A binder for this site on a DUF985 domain-containing protein from Parvularculaceae faces a mixed chemical problem. Leucine, isoleucine and phenylalanine side chains offer nonpolar surface to cover, but they lie among charged and polar groups that are costly to take out of water without a partner.

Target sequence: MRQLTAEDVIAEFRLLPHPFDGWYARIETSVAHPVRYHYLIRSGEYAAWHRTGGRLVVTHIDGAPLTLTLSDGGRATRSHILHESREHSCMVEDTEWRTWESLGHWSLMIVSAERKSHFLRWSLAPDDWHPEPG

Starting nanobody: QVQLVESGGGLVQPRGSLRLSCAASGFTSSILAMSWYRQAPGKEREMVSTIYIRTGVTNYSDSVKGRFTISRDNAKNTVYLHMNSLKPEDTAVYYCNAAGASSPPWGQGTQVTVSS

Backbone model:
Amino acid sequence: MRQLTAEDVIAEFRLLPHPFDGWYARIETSVAHPVRYHYLIRSGEYAAWHRTGGRLVVTHIDGAPLTLTLSDGGRATRSHILHESREHSCMVEDTEWRTWESLGHWSLMIVSAERKSHFLRWSLAPDDWHPEPG
Amino acid sequence: QVQLVESGGGLVQPRGSLRLSCAASGFTSSILAMSWYRQAPGKEREMVSTIYIRTGVTNYSDSVKGRFTISRDNAKNTVYLHMNSLKPEDTAVYYCNAAGASSPPWGQGTQVTVSS
């Protein structure tokens, strides 16, 4: 029995490298609101602390569970484990700093946004920045 | 290797309903998503609906949103397209497809004809 690799999923959905880790592509067949993207992150990759241009909904689709860590305004963090059999999705506001990583070989998500800029415009936190301890 | 068989097409009057079936066999455990596409004469094949098998998340093209529903029966390895409020522009050959380790070739499809 052959298991899917991250490279299989990247090829199947024609994902492109994201500027600060991960792989993404717009789901072209979703032409109305919300705009949706496939997003894949592999073992050893992570989304550096960042914010985006608007509200997102991140939904786990397949692969290993995803740890999504949020900080409102840089204050103490809270974490979600997105998994096919438990919490499937999490809403992320534009005021929340976030980072995420896979708990296994890879995780595949759909990122939904009202507008393209809500996902495609982003700001990285400074190099040494991290949320304040809780 | 995954094999897909479409069925359920037919002739229907406007505002009528049909249910299409796509039965999968073979290495179905590697399927990420199953989709319906359609192709009308003289047009390119277009996506209609997708369901992600593990989570049940669905996606629809704008032209069918609110009228069509994709669903799955994992015990039978079958995906359905419930088509309601059918219009003449829904006339097409409907094909199912599976995304995963390798995509199967397009089958013969199933013809849906909505009388004008």

Numbering runs sequentially along each chain rather than by an antibody scheme, and CDR1 to CDR3 are the nanobody's variable loops. All structures and outcomes here are computed predictions, untested by experiment. Each design adds one binder mutation to the parent, the best design so far.

## Design 1: Y52V

What happens when Y52V replaces a CDR2 tyrosine with valine?

Prediction: The mutation is expected to hurt greatly. The parent's Tyr52 hydrogen-bonds to target His38 and packs against His38, Ile61 and Ile110. With valine, no reliable binding arrangement emerges, probably because this short side chain can neither span the patch nor supply the bond.

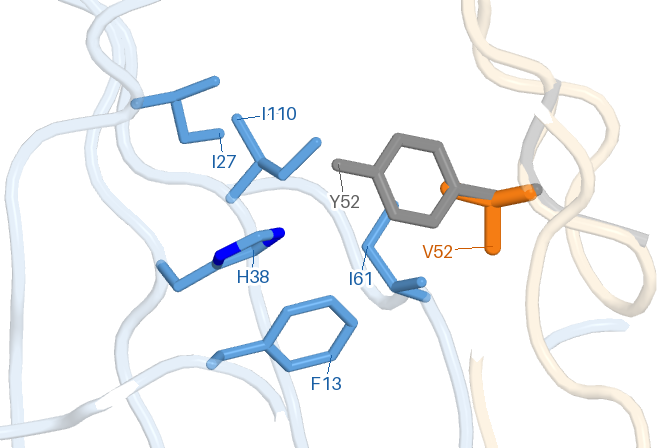
Y52V near target His38, Ile61 and Ile110, with the old side chain gray, the new one orange and target residues blue. Throughout, dashed lines are the polar contacts of just the one model drawn; the discussion ignores those that don't recur across predictions.

## Design 2: R54G

How does R54G, which removes a CDR2 side chain, fare?

Prediction: It is expected to hurt badly. Binder Arg54 lies against target Glu84 in a salt bridge, whereas the glycine variant cannot be placed with confidence. Lost charge pairing and a floppier loop may both contribute.

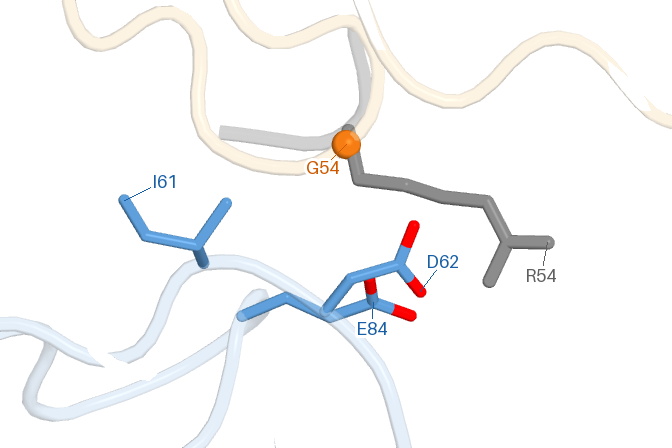
R54G with target Ile61, Asp62 and Glu84.

## Design 3: T55S

Does it matter that T55S takes one methyl group from CDR2?

Prediction: Yes, it is expected to help. Binder Thr55 rests against target Ile61 and Glu84; serine keeps the Ile61 contact and hydrogen-bonds to that residue's backbone. Binder Arg54 also gains contact with target Arg2. Losing the branch may let the hydroxyl settle more comfortably. This design becomes the parent.

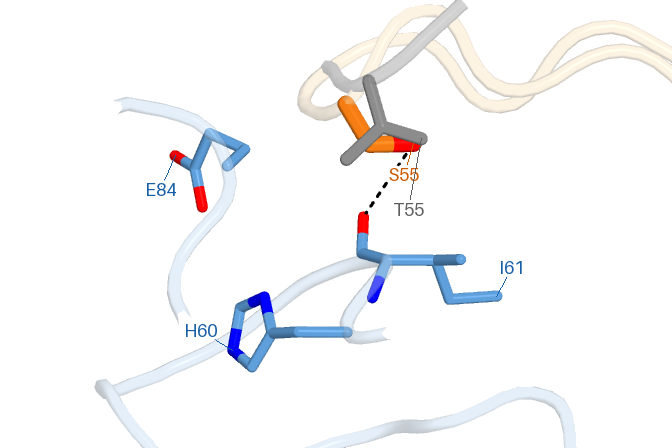
T55S with target His60, Ile61 and Glu84.

## Design 4: A99E

What follows when A99E adds a negative charge to CDR3?

Prediction: This is expected to hurt severely. Binder Ala99 nestles against target Glu12 and Phe13, while the variant's placement is too uncertain to read contacts from. Glutamate plausibly crowds the spot and repels Glu12.

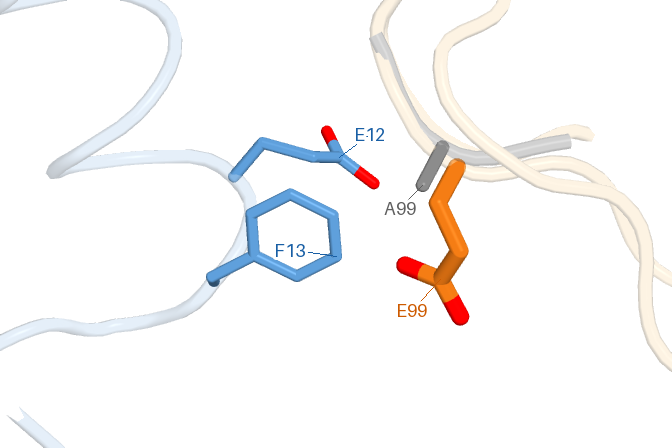
A99E with target Glu12 and Phe13.

## Design 5: N59Q

N59Q lengthens a CDR2 amide side chain by one carbon. With what effect?

Prediction: The extension is expected to help. Binder Asn59 grazes target Arg36 and Ile110; glutamine also brushes Ile27 and Thr29. Elsewhere, binder Phe27 gains contact with target Gln3. Longer reach may be useful, though such light contacts explain little. The new parent carries T55S+N59Q.

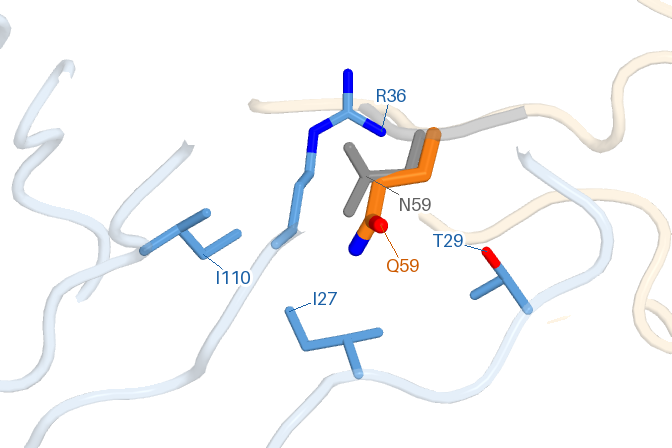
N59Q with target Ile27, Thr29, Arg36 and Ile110.

## Design 6: S30L

What comes of S30L, a polar-to-nonpolar swap in CDR1?

Prediction: Leucine is expected to help. Binder Ser30 contacts only target Leu4, whereas Leu30 lies along Arg2, Gln3 and Leu4. Binder Arg54 gains a salt bridge to target Asp62. In exchange, binder Phe27 leaves target Gln3, and binder Ser29 and Ile31 lose backbone hydrogen bonds to target Arg2. The broader packing and new charge pair seem to outweigh these losses. The parent is now T55S+N59Q+S30L.

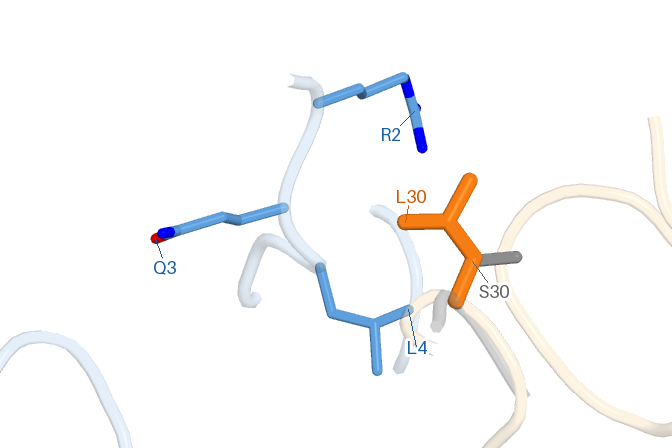
S30L with target Arg2, Gln3 and Leu4.

## Design 7: G100R

How does the design respond when G100R puts arginine into CDR3?

Prediction: The change is expected to hurt greatly. Binder Gly100 only skims target Leu4 and Glu12. Arginine makes a backbone hydrogen bond to Glu12 but brings its positive charge near target Arg2. Several contacts disappear, including binder Leu30 with target Gln3 and binder Ala101 with target Asp8. Repulsion may contribute, as may adding any side chain here.

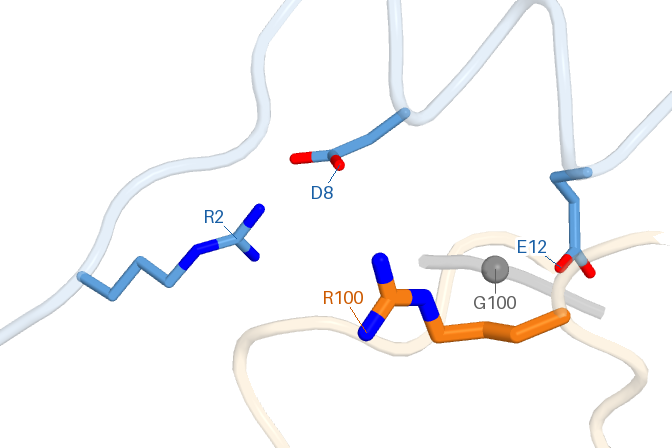
G100R with target Arg2, Asp8 and Glu12.

## Design 8: S55W

What does a large aromatic group do in CDR2, as in S55W?

Prediction: Tryptophan is expected to hurt badly. In this parent, Ser55 simply rests on target Ile61. Trp55 hydrogen-bonds to target His60 and the Ile61 backbone, and packs against Ile61, Glu84 and His88. These added contacts do not explain the result; strain or burial of polar groups might.

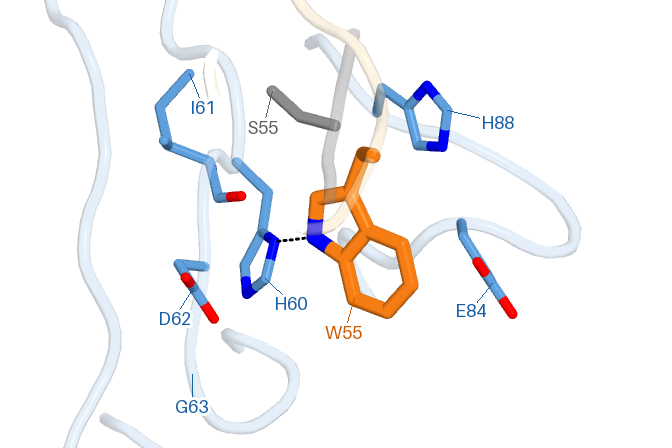
S55W with target His60, Ile61, Glu84 and His88.

## Design 9: Y52F

Y52F keeps the CDR2 ring and removes its hydroxyl. What results?

Prediction: Even this small deletion is expected to hurt severely. Phe52 contacts target Phe13 and Ile61, without tyrosine's hydrogen bond to His38 or its packing against His38 and Ile110. The binder shifts: its Leu32 trades target Val9 for Leu108, and its Ala99 leaves target Phe13. Together with Y52V, this suggests that the hydroxyl helps hold the interface in register.

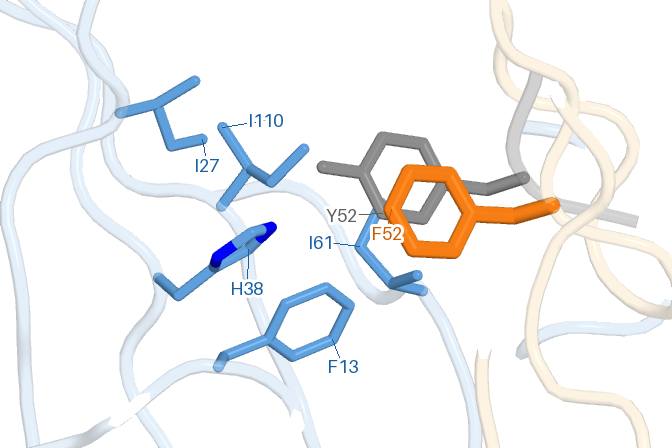
Y52F with target Phe13, His38, Ile61 and Ile110.

## Design 10: S29I

What if S29I places a branched nonpolar residue in CDR1?

Prediction: It is expected to hurt a great deal. Binder Ser29 lightly touches target Met1, Arg2 and Leu4, but isoleucine finds no consistent partner. The binder moves, and despite new contacts elsewhere, its Leu30 loses target Arg2 and Gln3. Branching near the backbone may reshape the loop.

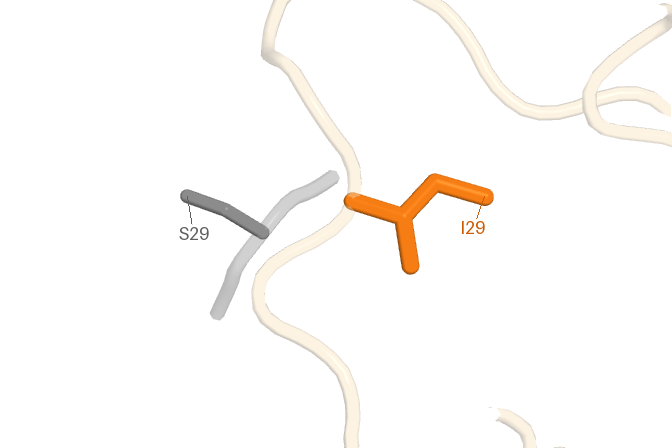
Close-up of the binder mutation S29I.

## Design 11: S55Y

How does S55Y, which puts a CDR2 hydroxyl on a ring, compare with the parent?

Prediction: Tyrosine is expected to hurt greatly. Beyond serine's contact with target Ile61, it packs against His60, Glu84 and His88 and hydrogen-bonds to His60 and the Glu84 backbone. Binder Arg54 regains its salt bridge to target Glu84, while binder Ala101 loses target Asp8. The contacts offer no clear cause, but serine outperforming threonine, tryptophan and tyrosine suggests that small size matters.

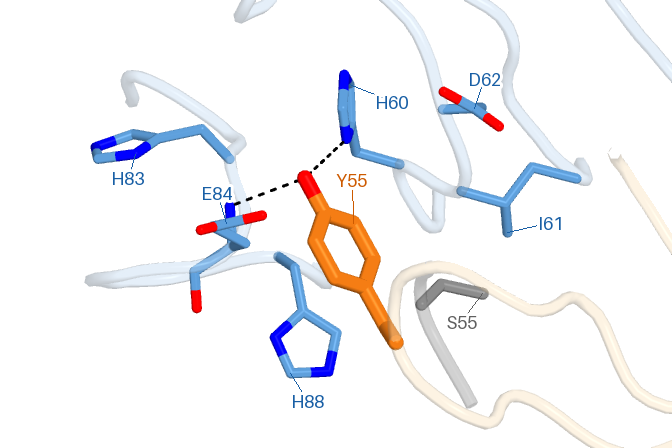
S55Y with target His60, Ile61, Glu84 and His88.

## Design 12: A101T

What is the effect of adding a branch and a hydroxyl to CDR3 through A101T?

Prediction: The mutation is expected to hurt. Binder Ala101 sits against target Asp8, while threonine only brushes Asp8 and Leu4. Binder Leu32 gains contact with target Glu12, apparently too little to offset the looser fit.

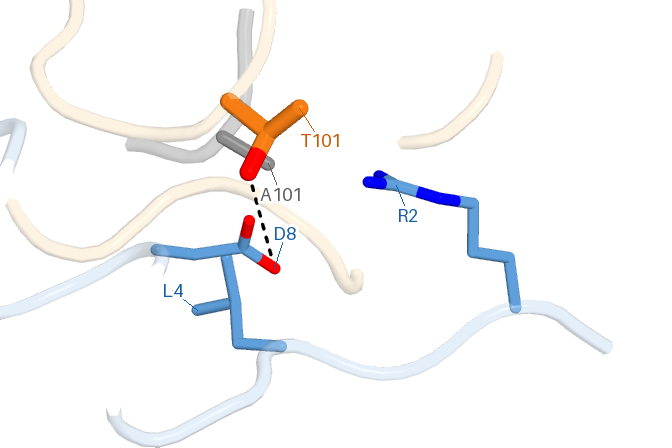
A101T with target Arg2, Leu4 and Asp8.

## Design 13: A101Y

And what about A101Y, a ring at the same position?

Prediction: It too is expected to hurt. Tyrosine retains alanine's contact with target Asp8 and adds Arg2, so lost packing is no explanation. With threonine also unfavorable, this part of CDR3 may prefer a compact residue.

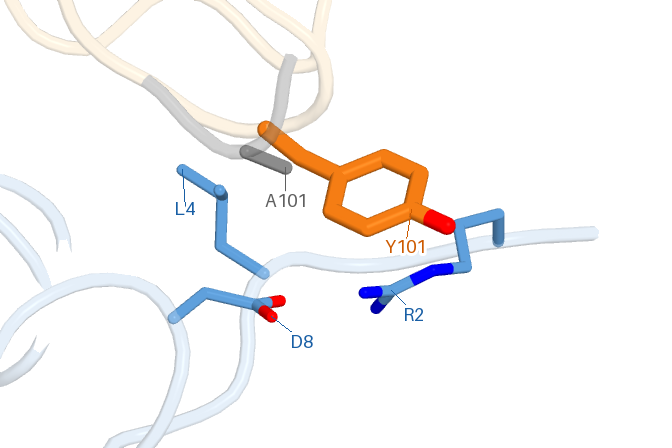
A101Y with target Arg2, Leu4 and Asp8.

## Design 14: G100Q

How does a neutral polar side chain fare in CDR3, with G100Q?

Prediction: Glutamine is expected to hurt badly. Of glycine's faint contacts with target Leu4 and Glu12, only the latter remains, a difference too small to explain the outcome. Since glutamine is uncharged, repulsion cannot be the whole problem at this position.

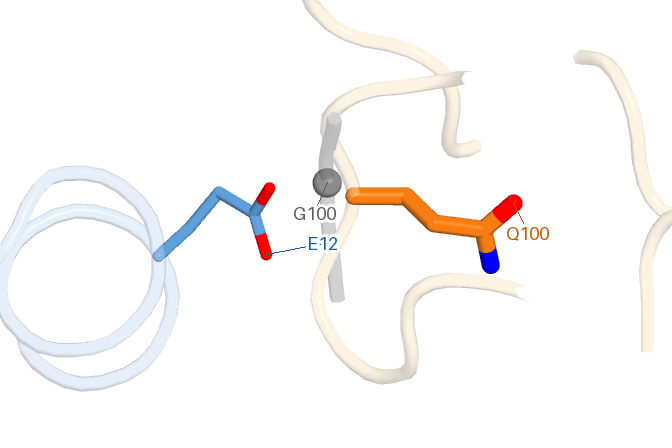
G100Q with target Glu12.

## Design 15: G100K

What happens when G100K supplies a flexible, positive side chain there?

Prediction: Again, the substitution is expected to hurt greatly. Lysine loses glycine's light touch on target Leu4 and merely grazes Glu12, forming no salt bridge. Binder Leu32 gains target Glu12, but binder Leu30 loses target Arg2. All three replacements fit the idea that the loop needs glycine's size or backbone freedom.

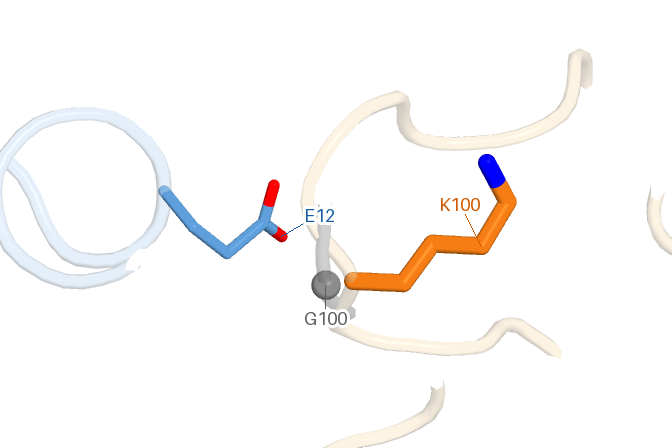
G100K with target Glu12.

## What the predictions favor

The best design overall is S30L+T55S+N59Q, predicted to be far better than the start, with a confidently modelled interface.

Final sequence: QVQLVESGGGLVQPRGSLRLSCAASGFTSLILAMSWYRQAPGKEREMVSTIYIRSGVTQYSDSVKGRFTISRDNAKNTVYLHMNSLKPEDTAVYYCNAAGASSPPWGQGTQVTVSS

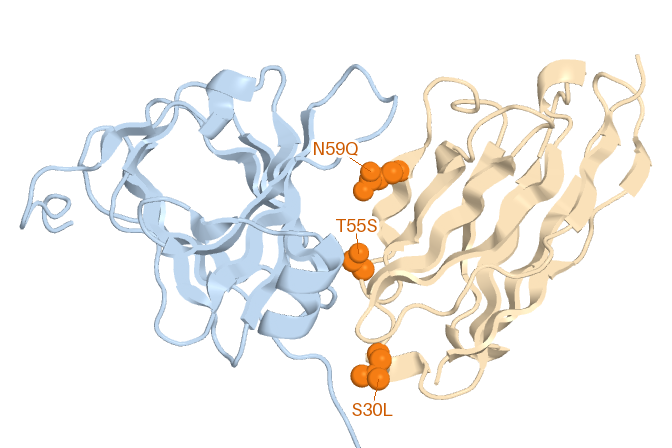
The final complex, with the target pale blue, the binder pale orange and the mutated side chains as orange spheres.

The predictions favor a nonpolar core held in place by a few polar contacts. In CDR1, leucine at 30 covers the target's N-terminal segment, while Leu32, never varied here, meets target Leu4, Val9 and Phe13. In CDR2, they favor tyrosine at 52 to bond with target His38 and cover Ile61 and Ile110, and arginine at 54 to pair with target Asp62 or Glu84. A small serine suits 55, and glutamine is preferred to asparagine at 59.

Against the target helix bearing Asp8, Glu12 and Phe13, the favored CDR3 stays compact, with Ala99, Gly100 and Ala101. The binder changes predicted to be worth avoiding are removing the hydroxyl at 52 or the side chain at 54, and introducing isoleucine at 29, aromatic bulk at 55, glutamate at 99 or larger residues at 100 and 101, even when they add contacts.